# Mutating an antibody Fv against a DUF1311 domain-containing protein

Target, from Enterobacterales: MRKKLQNMCWLLGAIAGGASAEQFGTPVSICLDNHTVPFIKTDKPAIEIVDAAYRQCEEALRQWRDERKSLPPEMVAKQDQEFHDFYVHMIEIRRKAPAGAE

Starting Fv, with heavy (HC) and light (LC) chains each numbered sequentially: VH: QVQLQESGPGLVKPSETLSLTCSVSGASISNYFWIWIRQPAGKGLEWIGRFYGSGYTNYNPSLRSRVTMSVDTSKNQFSLKLTSVTAADTAVYYCARLLGPVPFDSLIPYWGQGTLVTVSS VL: DIQMTQSPATLSASVGDRVSITCRASQSVYSYLAWYQQKPGKAPKLLIYKASTLQSGVPSRFSGSGSGSEFTLTISSLQPDDFAIYYCQQTLELPSTFGQGTKVEIK

In silico complex, binder last:
Amino acid sequence: MRKKLQNMCWLLGAIAGGASAEQFGTPVSICLDNHTVPFIKTDKPAIEIVDAAYRQCEEALRQWRDERKSLPPEMVAKQDQEFHDFYVHMIEIRRKAPAGAE
Amino acid sequence: QVQLQESGPGLVKPSETLSLTCSVSGASISNYFWIWIRQPAGKGLEWIGRFYGSGYTNYNPSLRSRVTMSVDTSKNQFSLKLTSVTAADTAVYYCARLLGPVPFDSLIPYWGQGTLVTVSS
Amino acid sequence: DIQMTQSPATLSASVGDRVSITCRASQSVYSYLAWYQQKPGKAPKLLIYKASTLQSGVPSRFSGSGSGSEFTLTISSLQPDDFAIYYCQQTLELPSTFGQGTKVEIK
Repeated sequence: MRKKLQNMCWLLGAIAGGASAEQFGTPVSICLDNHTVPFIKTDKPAIEIVDAAYRQCEEALRQWRDERKSLPPEMVAKQDQEFHDFYVHMIEIRRKAPAGAE
Repeated sequence: QVQLQESGPGLVKPSETLSLTCSVSGASISNYFWIWIRQPAGKGLEWIGRFYGSGYTNYNPSLRSRVTMSVDTSKNQFSLKLTSVTAADTAVYYCARLLGPVPFDSLIPYWGQGTLVTVSS
Repeated sequence: DIQMTQSPATLSASVGDRVSITCRASQSVYSYLAWYQQKPGKAPKLLIYKASTLQSGVPSRFSGSGSGSEFTLTISSLQPDDFAIYYCQQTLELPSTFGQGTKVEIK
């Protein structure tokens, strides 16, 4: 029941309520992008930007954790670390890369 | 509206390097995971590799030793090189974009039109 | 690598038939399975993800079921537009792998 209602609300939000300005993505990735991308051109350490985004996106991260409850705990832990490391790396890449050729 | 277009030679000689470029419009290539997928004749789809930016890549282990991907952000293009090709590398090659930045969800909602590359003398 | 195996390789059917395609994984992929439709000369089109969730714009006659290592794509009443090749894809881990395809053709 709750799973169906949550899924229906999510689908309605994505279809009915969202302006077309929002890109495809998972709820957690959309939230983390919104709280990391604006800070890419600042002098803040990438890890600090990501840790702050994780605090802002706590609900989306919990929902993503819940979606993975059927996976082995070690697999979830590895995914969590790789996901966090990806966002740190993404900031570092985008800080270096926008000049062009590489 | 994200659009992807593959380009490159349709014919490559055995032992040479296959080179393809994907031109992207409607999104910056810096923002997403981008991938190459191929479809050999009479076979299903084969994931070649994905990348985000210049430094975050994952290649199919079966092709890892022969594959290089690169990006040209000034042209909003990314490229595939596959070395030492044989007839087994004859396929339709697609560039594509993953749904989002989640590394473990390899859904592919955006595909290029595909380009046939034939490996023949 | 997780091997994906589809059956049957070819399925002959008539408009209005109920058809089912099976996909088996060499190890559990839980619910991380997608289905694609490919028509001649075209790129694949995403139909279903997470085993049973329909992609936006996909007709409701398509449905997906299963979890773990066995999955089914069902077309409840085959339409002329549905004659195509269908592929399953595991989306649990890299490299992402696909089934060899099932061709649904007119009887």

Every structure and binding effect described here is predicted rather than measured.

## Candidate 1

HC N31D with HC Y52T is likely a major setback. In the parent, HC N31 hydrogen-bonds to target R94, and HC Y52 lies against target F86 and M90. Threonine offers far less surface to that hydrophobic patch, but the candidate cannot be placed reliably, so the cause is uncertain.

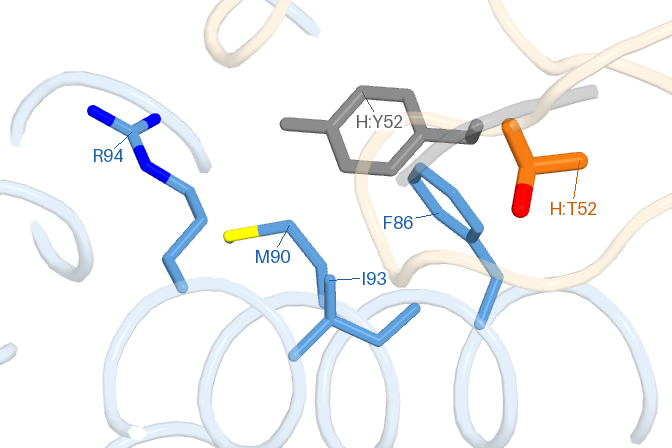
HC Y52T overlaid on the parent's pose near target F86, M90 and R94, with the old side chain gray, the new orange and target residues blue. Here and below, any dashes link polar atoms that lie close in one sampled model; the description keeps to bonds found in a majority of the models.

## Candidate 2

Note: HC N31R with HC G100R is expected to leave the complex about as stable as before. HC R100 reaches target G25 and T26, where glycine made no lasting contact. HC R31 replaces a hydrogen bond with a like-charge approach to target R94, possibly canceling any gain. The parent stays.

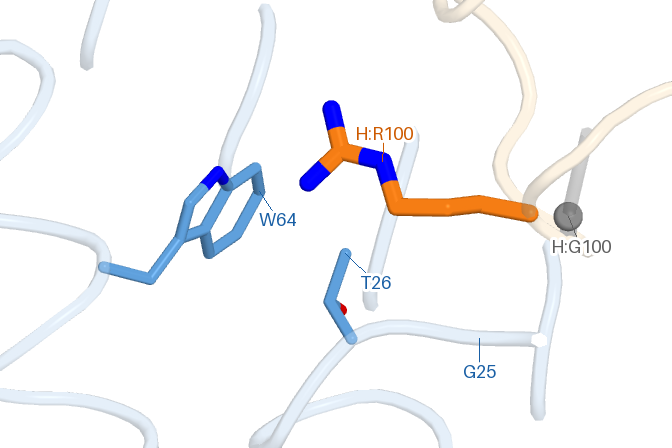
HC G100R near target G25, T26 and W64.

## Candidate 3

Should HC N31R, HC L98G and LC Y49F be adopted, the model predicts a tighter hold on the target. The pose shifts, and HC R31 now forms a salt bridge with target D33. Framework residue LC F49, lacking tyrosine's hydroxyl, settles against target A19, S20 and A21. HC position 98 makes no steady contact either way.

Elsewhere, HC R97 pairs with target E22, and HC V102 meets target G25 and W64. Credit cannot be divided, and all three mutations enter the new parent.

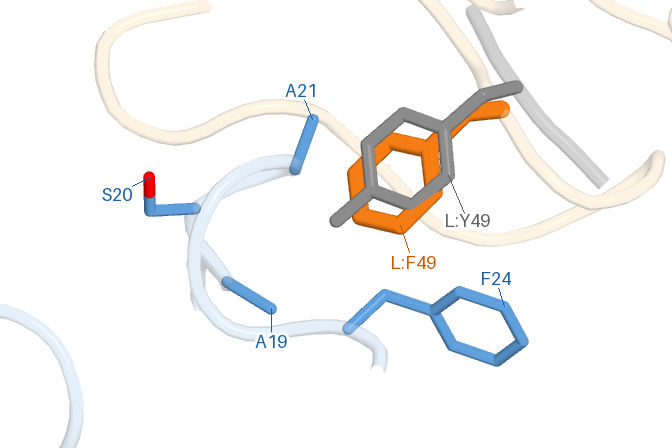
LC Y49F near target A19, S20, A21 and F24.

## Candidate 4

HC L107A with LC F49Y is likely a large step backward. Alanine gives up a marginal contact with target A21, while tyrosine leaves target A19–A21 altogether. The pose moves, breaking hydrogen bonds from HC Y110 to target E22 and from LC Q55 to the target A21 backbone. The hydroxyl may suit this small-residue patch poorly.

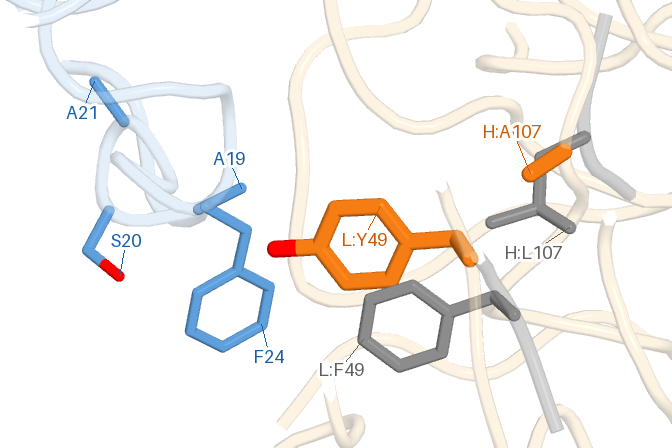
LC F49Y and HC L107A near target A19, S20, A21 and F24.

## Candidate 5

Note: combining HC P101E, HC F104Y and LC F49Y is expected to weaken the complex. HC E101 gains a salt bridge with target R94 but sits near the like-charged target D33. HC Y104 moves from target Q79 and E82 to W64 and F83. LC Y49 disengages again, and HC R97 loses target E22, so the new charge pair comes at a price.

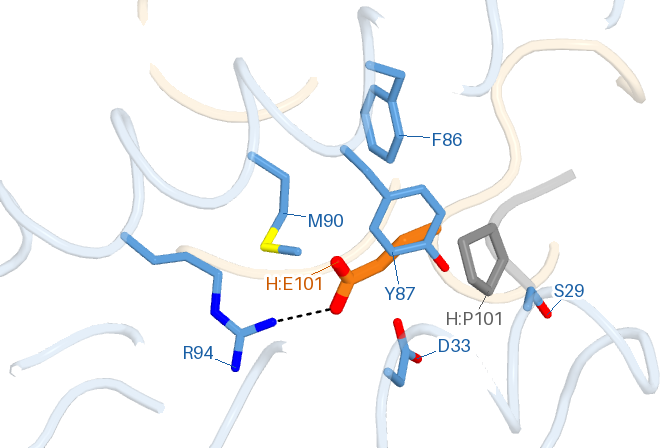
HC P101E near target D33, F86 and R94.

## Candidate 6

Should HC V102I, LC Y30N and LC F49Y be adopted, the predicted grip becomes much weaker. The larger HC I102 trades target W64 for S29. LC N30 hydrogen-bonds to target S70 but gives up the ring's contacts with target P72 and M75, plausibly a poor exchange. LC Y49 shifts from target A19–A21 to F24.

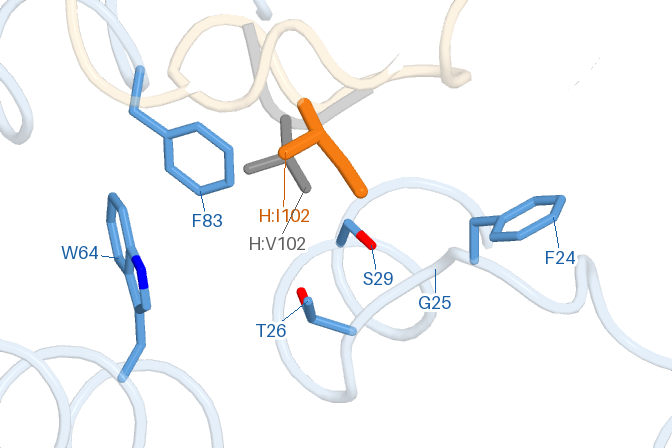
HC V102I near target G25, S29 and W64.

## Candidate 7

The trio HC Y32P, HC Y52K and HC L107M is likely a setback. HC P32 reaches target F86, but HC M107 finds no partner. HC K52 keeps target F86 and loses M90, suggesting that a flexible, charged side chain covers this patch less well than a ring. The HC R97 salt bridge also breaks.

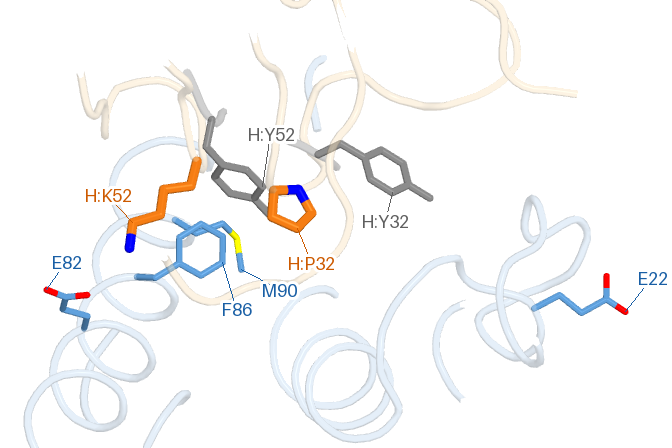
HC Y52K and HC Y32P near target E22, F86 and M90.

## Candidate 8

Note: HC F33I with HC L99P is expected to weaken the complex greatly. Isoleucine loses a light contact with target F86, and proline moves from grazing target A21 and E22 to meeting F24. Proline's constrained backbone may reshape CDR-H3, since both HC R97 and HC Y110 release target E22.

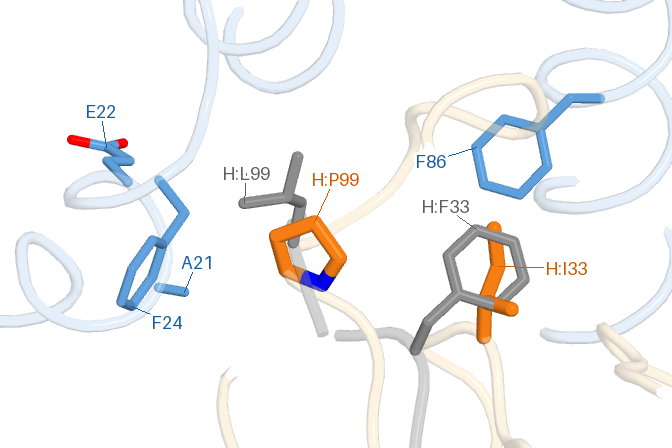
HC L99P and HC F33I near target A21, E22, F24 and F86.

## Candidate 9

Should HC P103I, LC Y30R and LC L54G be adopted, the target is predicted to be held far more weakly. HC I103 adds target E82 to its contacts. LC R30 hydrogen-bonds to target S70 and the E67 backbone, abandoning the hydrophobic L71, P72 and M75. LC G54 loses a backbone hydrogen bond with target A19, perhaps through added flexibility.

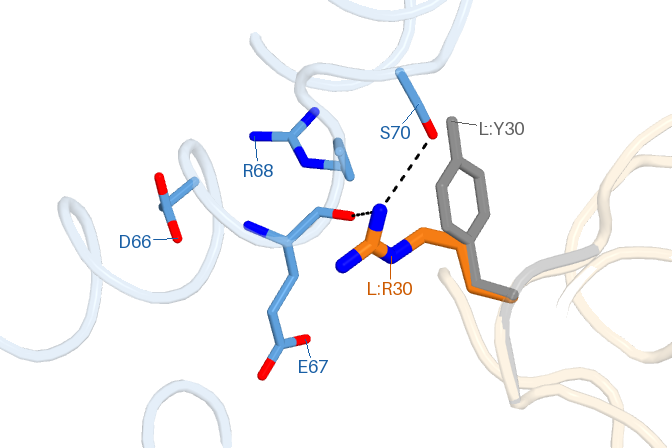
LC Y30R near target E67, R68 and S70, with the parent overlaid on the new pose.

## Candidate 10

Together, HC S30G, HC Y32F and HC Y52E are likely a loss. Glycine drops a faint contact with target E102, and HC F32 meets target F24. Like lysine before it, HC E52 retains target F86 but not M90. As the pose shifts, HC R97 and HC V102 lose their partners too.

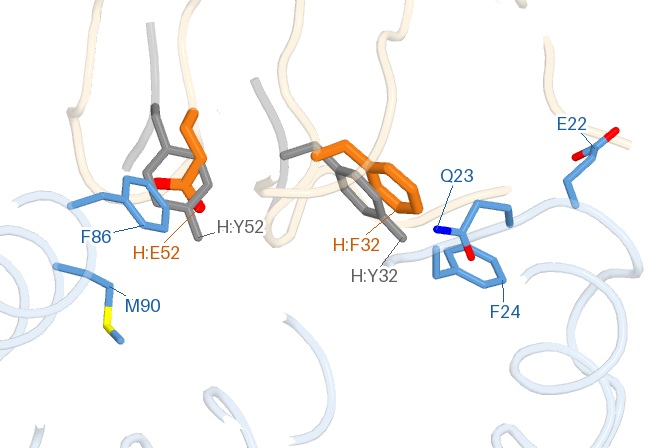
HC Y52E and HC Y32F near target F24, F86 and M90.

## Candidate 11

Note: HC Y110S with LC Y32D is expected to destabilize the complex severely. Serine no longer hydrogen-bonds to target E22, and aspartate leaves target L71. Both are much shorter than tyrosine, and a carboxylate is a poor match for leucine.

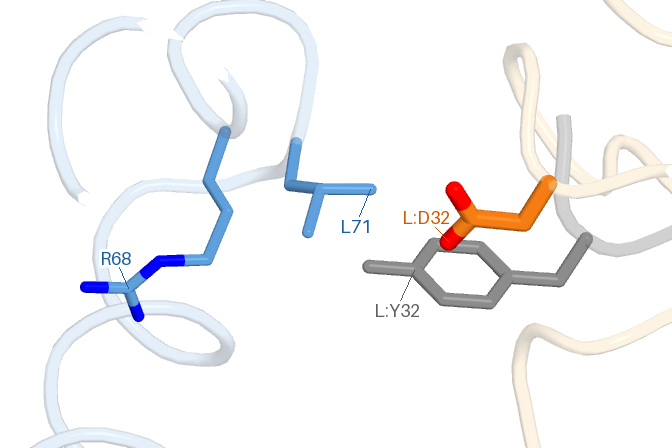
LC Y32D near target R68 and L71.

## Candidate 12

Should HC R31N, HC L99W and LC F49Y be adopted, the modeled hold loosens sharply. Asparagine forfeits the salt bridge with target D33, and LC Y49 leaves target A19–A21. Despite its bulk, HC W99 only brushes target E22, Q23 and F24, while HC R97 and HC Y110 lose target E22.

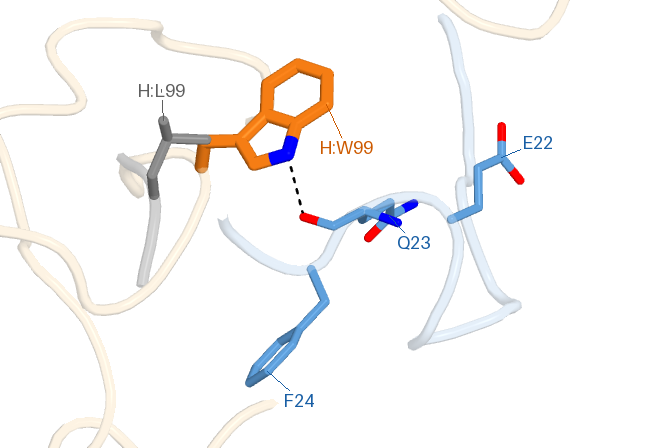
HC L99W near target E22, Q23 and F24, with the parent overlaid on the new pose.

## Candidate 13

HC G100R with HC Y110K is likely an improvement. The arginine touches target T26, hydrogen-bonds to S29 and forms a salt bridge with D33. It made neither polar contact in candidate 2, so its value seems to depend on the surrounding pose. HC K110 only grazes target E22, losing tyrosine's hydrogen bond. Both mutations join the parent.

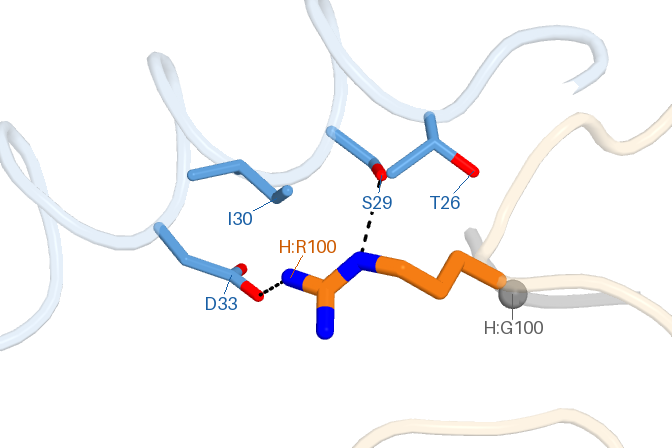
HC G100R near target T26, S29, I30 and D33.

## Candidate 14

Note: combining HC F33V, HC P101W and LC L54T is expected to weaken binding. Valine loses target F86, and tryptophan moves from F86 to target F83, so two contacts with one aromatic ring disappear. LC T54 preserves the backbone hydrogen bond with target A19, but HC V102 loses target W64.

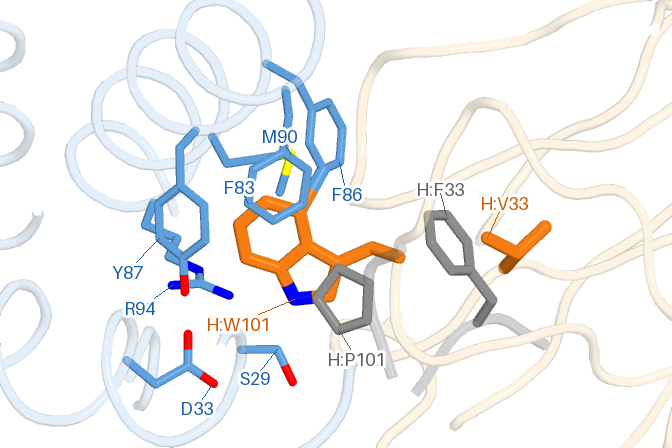
HC P101W and HC F33V near target F83, F86 and M90.

## Candidate 15

Should HC G53P, HC P101S and HC K110Y be adopted, the predicted hold becomes far tighter. HC Y110 restores the hydrogen bond to target E22. HC S101 contacts target Y87 instead of F86, and HC R100 adds a hydrogen bond to the target S29 backbone. HC P53 just skims target M90, though it may stiffen CDR-H2. No mutation is isolated, and all three are kept.

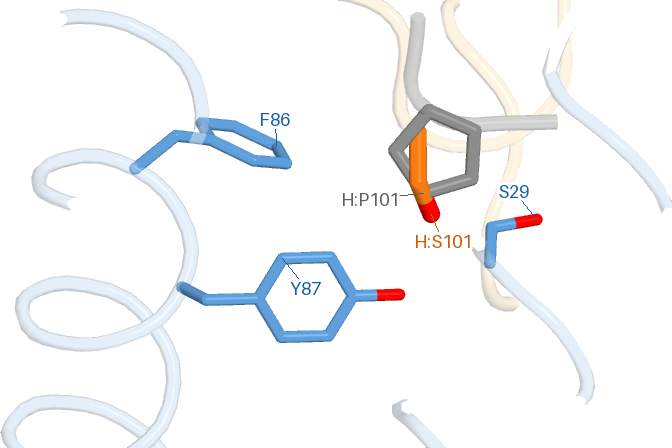
HC P101S near target S29, F86 and Y87.

## The final design

Candidate 15 is the best overall, with a confidently modeled interface and much stronger predicted binding than the start. It carries HC N31R, G53P, L98G, G100R and P101S, plus LC Y49F.

Final sequence: VH: QVQLQESGPGLVKPSETLSLTCSVSGASISRYFWIWIRQPAGKGLEWIGRFYPSGYTNYNPSLRSRVTMSVDTSKNQFSLKLTSVTAADTAVYYCARGLRSVPFDSLIPYWGQGTLVTVSS VL: DIQMTQSPATLSASVGDRVSITCRASQSVYSYLAWYQQKPGKAPKLLIFKASTLQSGVPSRFSGSGSGSEFTLTISSLQPDDFAIYYCQQTLELPSTFGQGTKVEIK

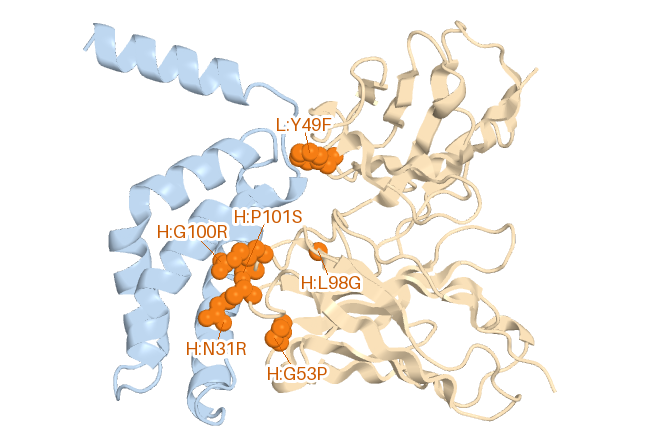
The final complex, with the target pale blue, the binder pale orange and side chains that differ from the start as orange spheres.

## What this target wants

The predictions favor arginines at HC 31 and 100 for target D33, even though HC R31 also lies near target R94. Target E22 is best served by HC R97 and HC Y110.

They also favor aromatic cover on the hydrophobic patches: HC F33, Y52 and Y56 around target F86 and M90, and LC Y30 and Y32 around target L71, P72 and M75. HC V102 and F104 flank target F24 and W64. Phenylalanine at LC 49 suits target A19–A21, alongside backbone hydrogen bonds from LC 54–56.

At HC 101, small serine fares better in its candidate than glutamate or tryptophan do in theirs. The models argue against tyrosine at LC 49, proline or tryptophan at HC 99, and replacing the rings at HC 33, HC 52, LC 30 or LC 32. Because mutations always come in groups, each preference remains an inference.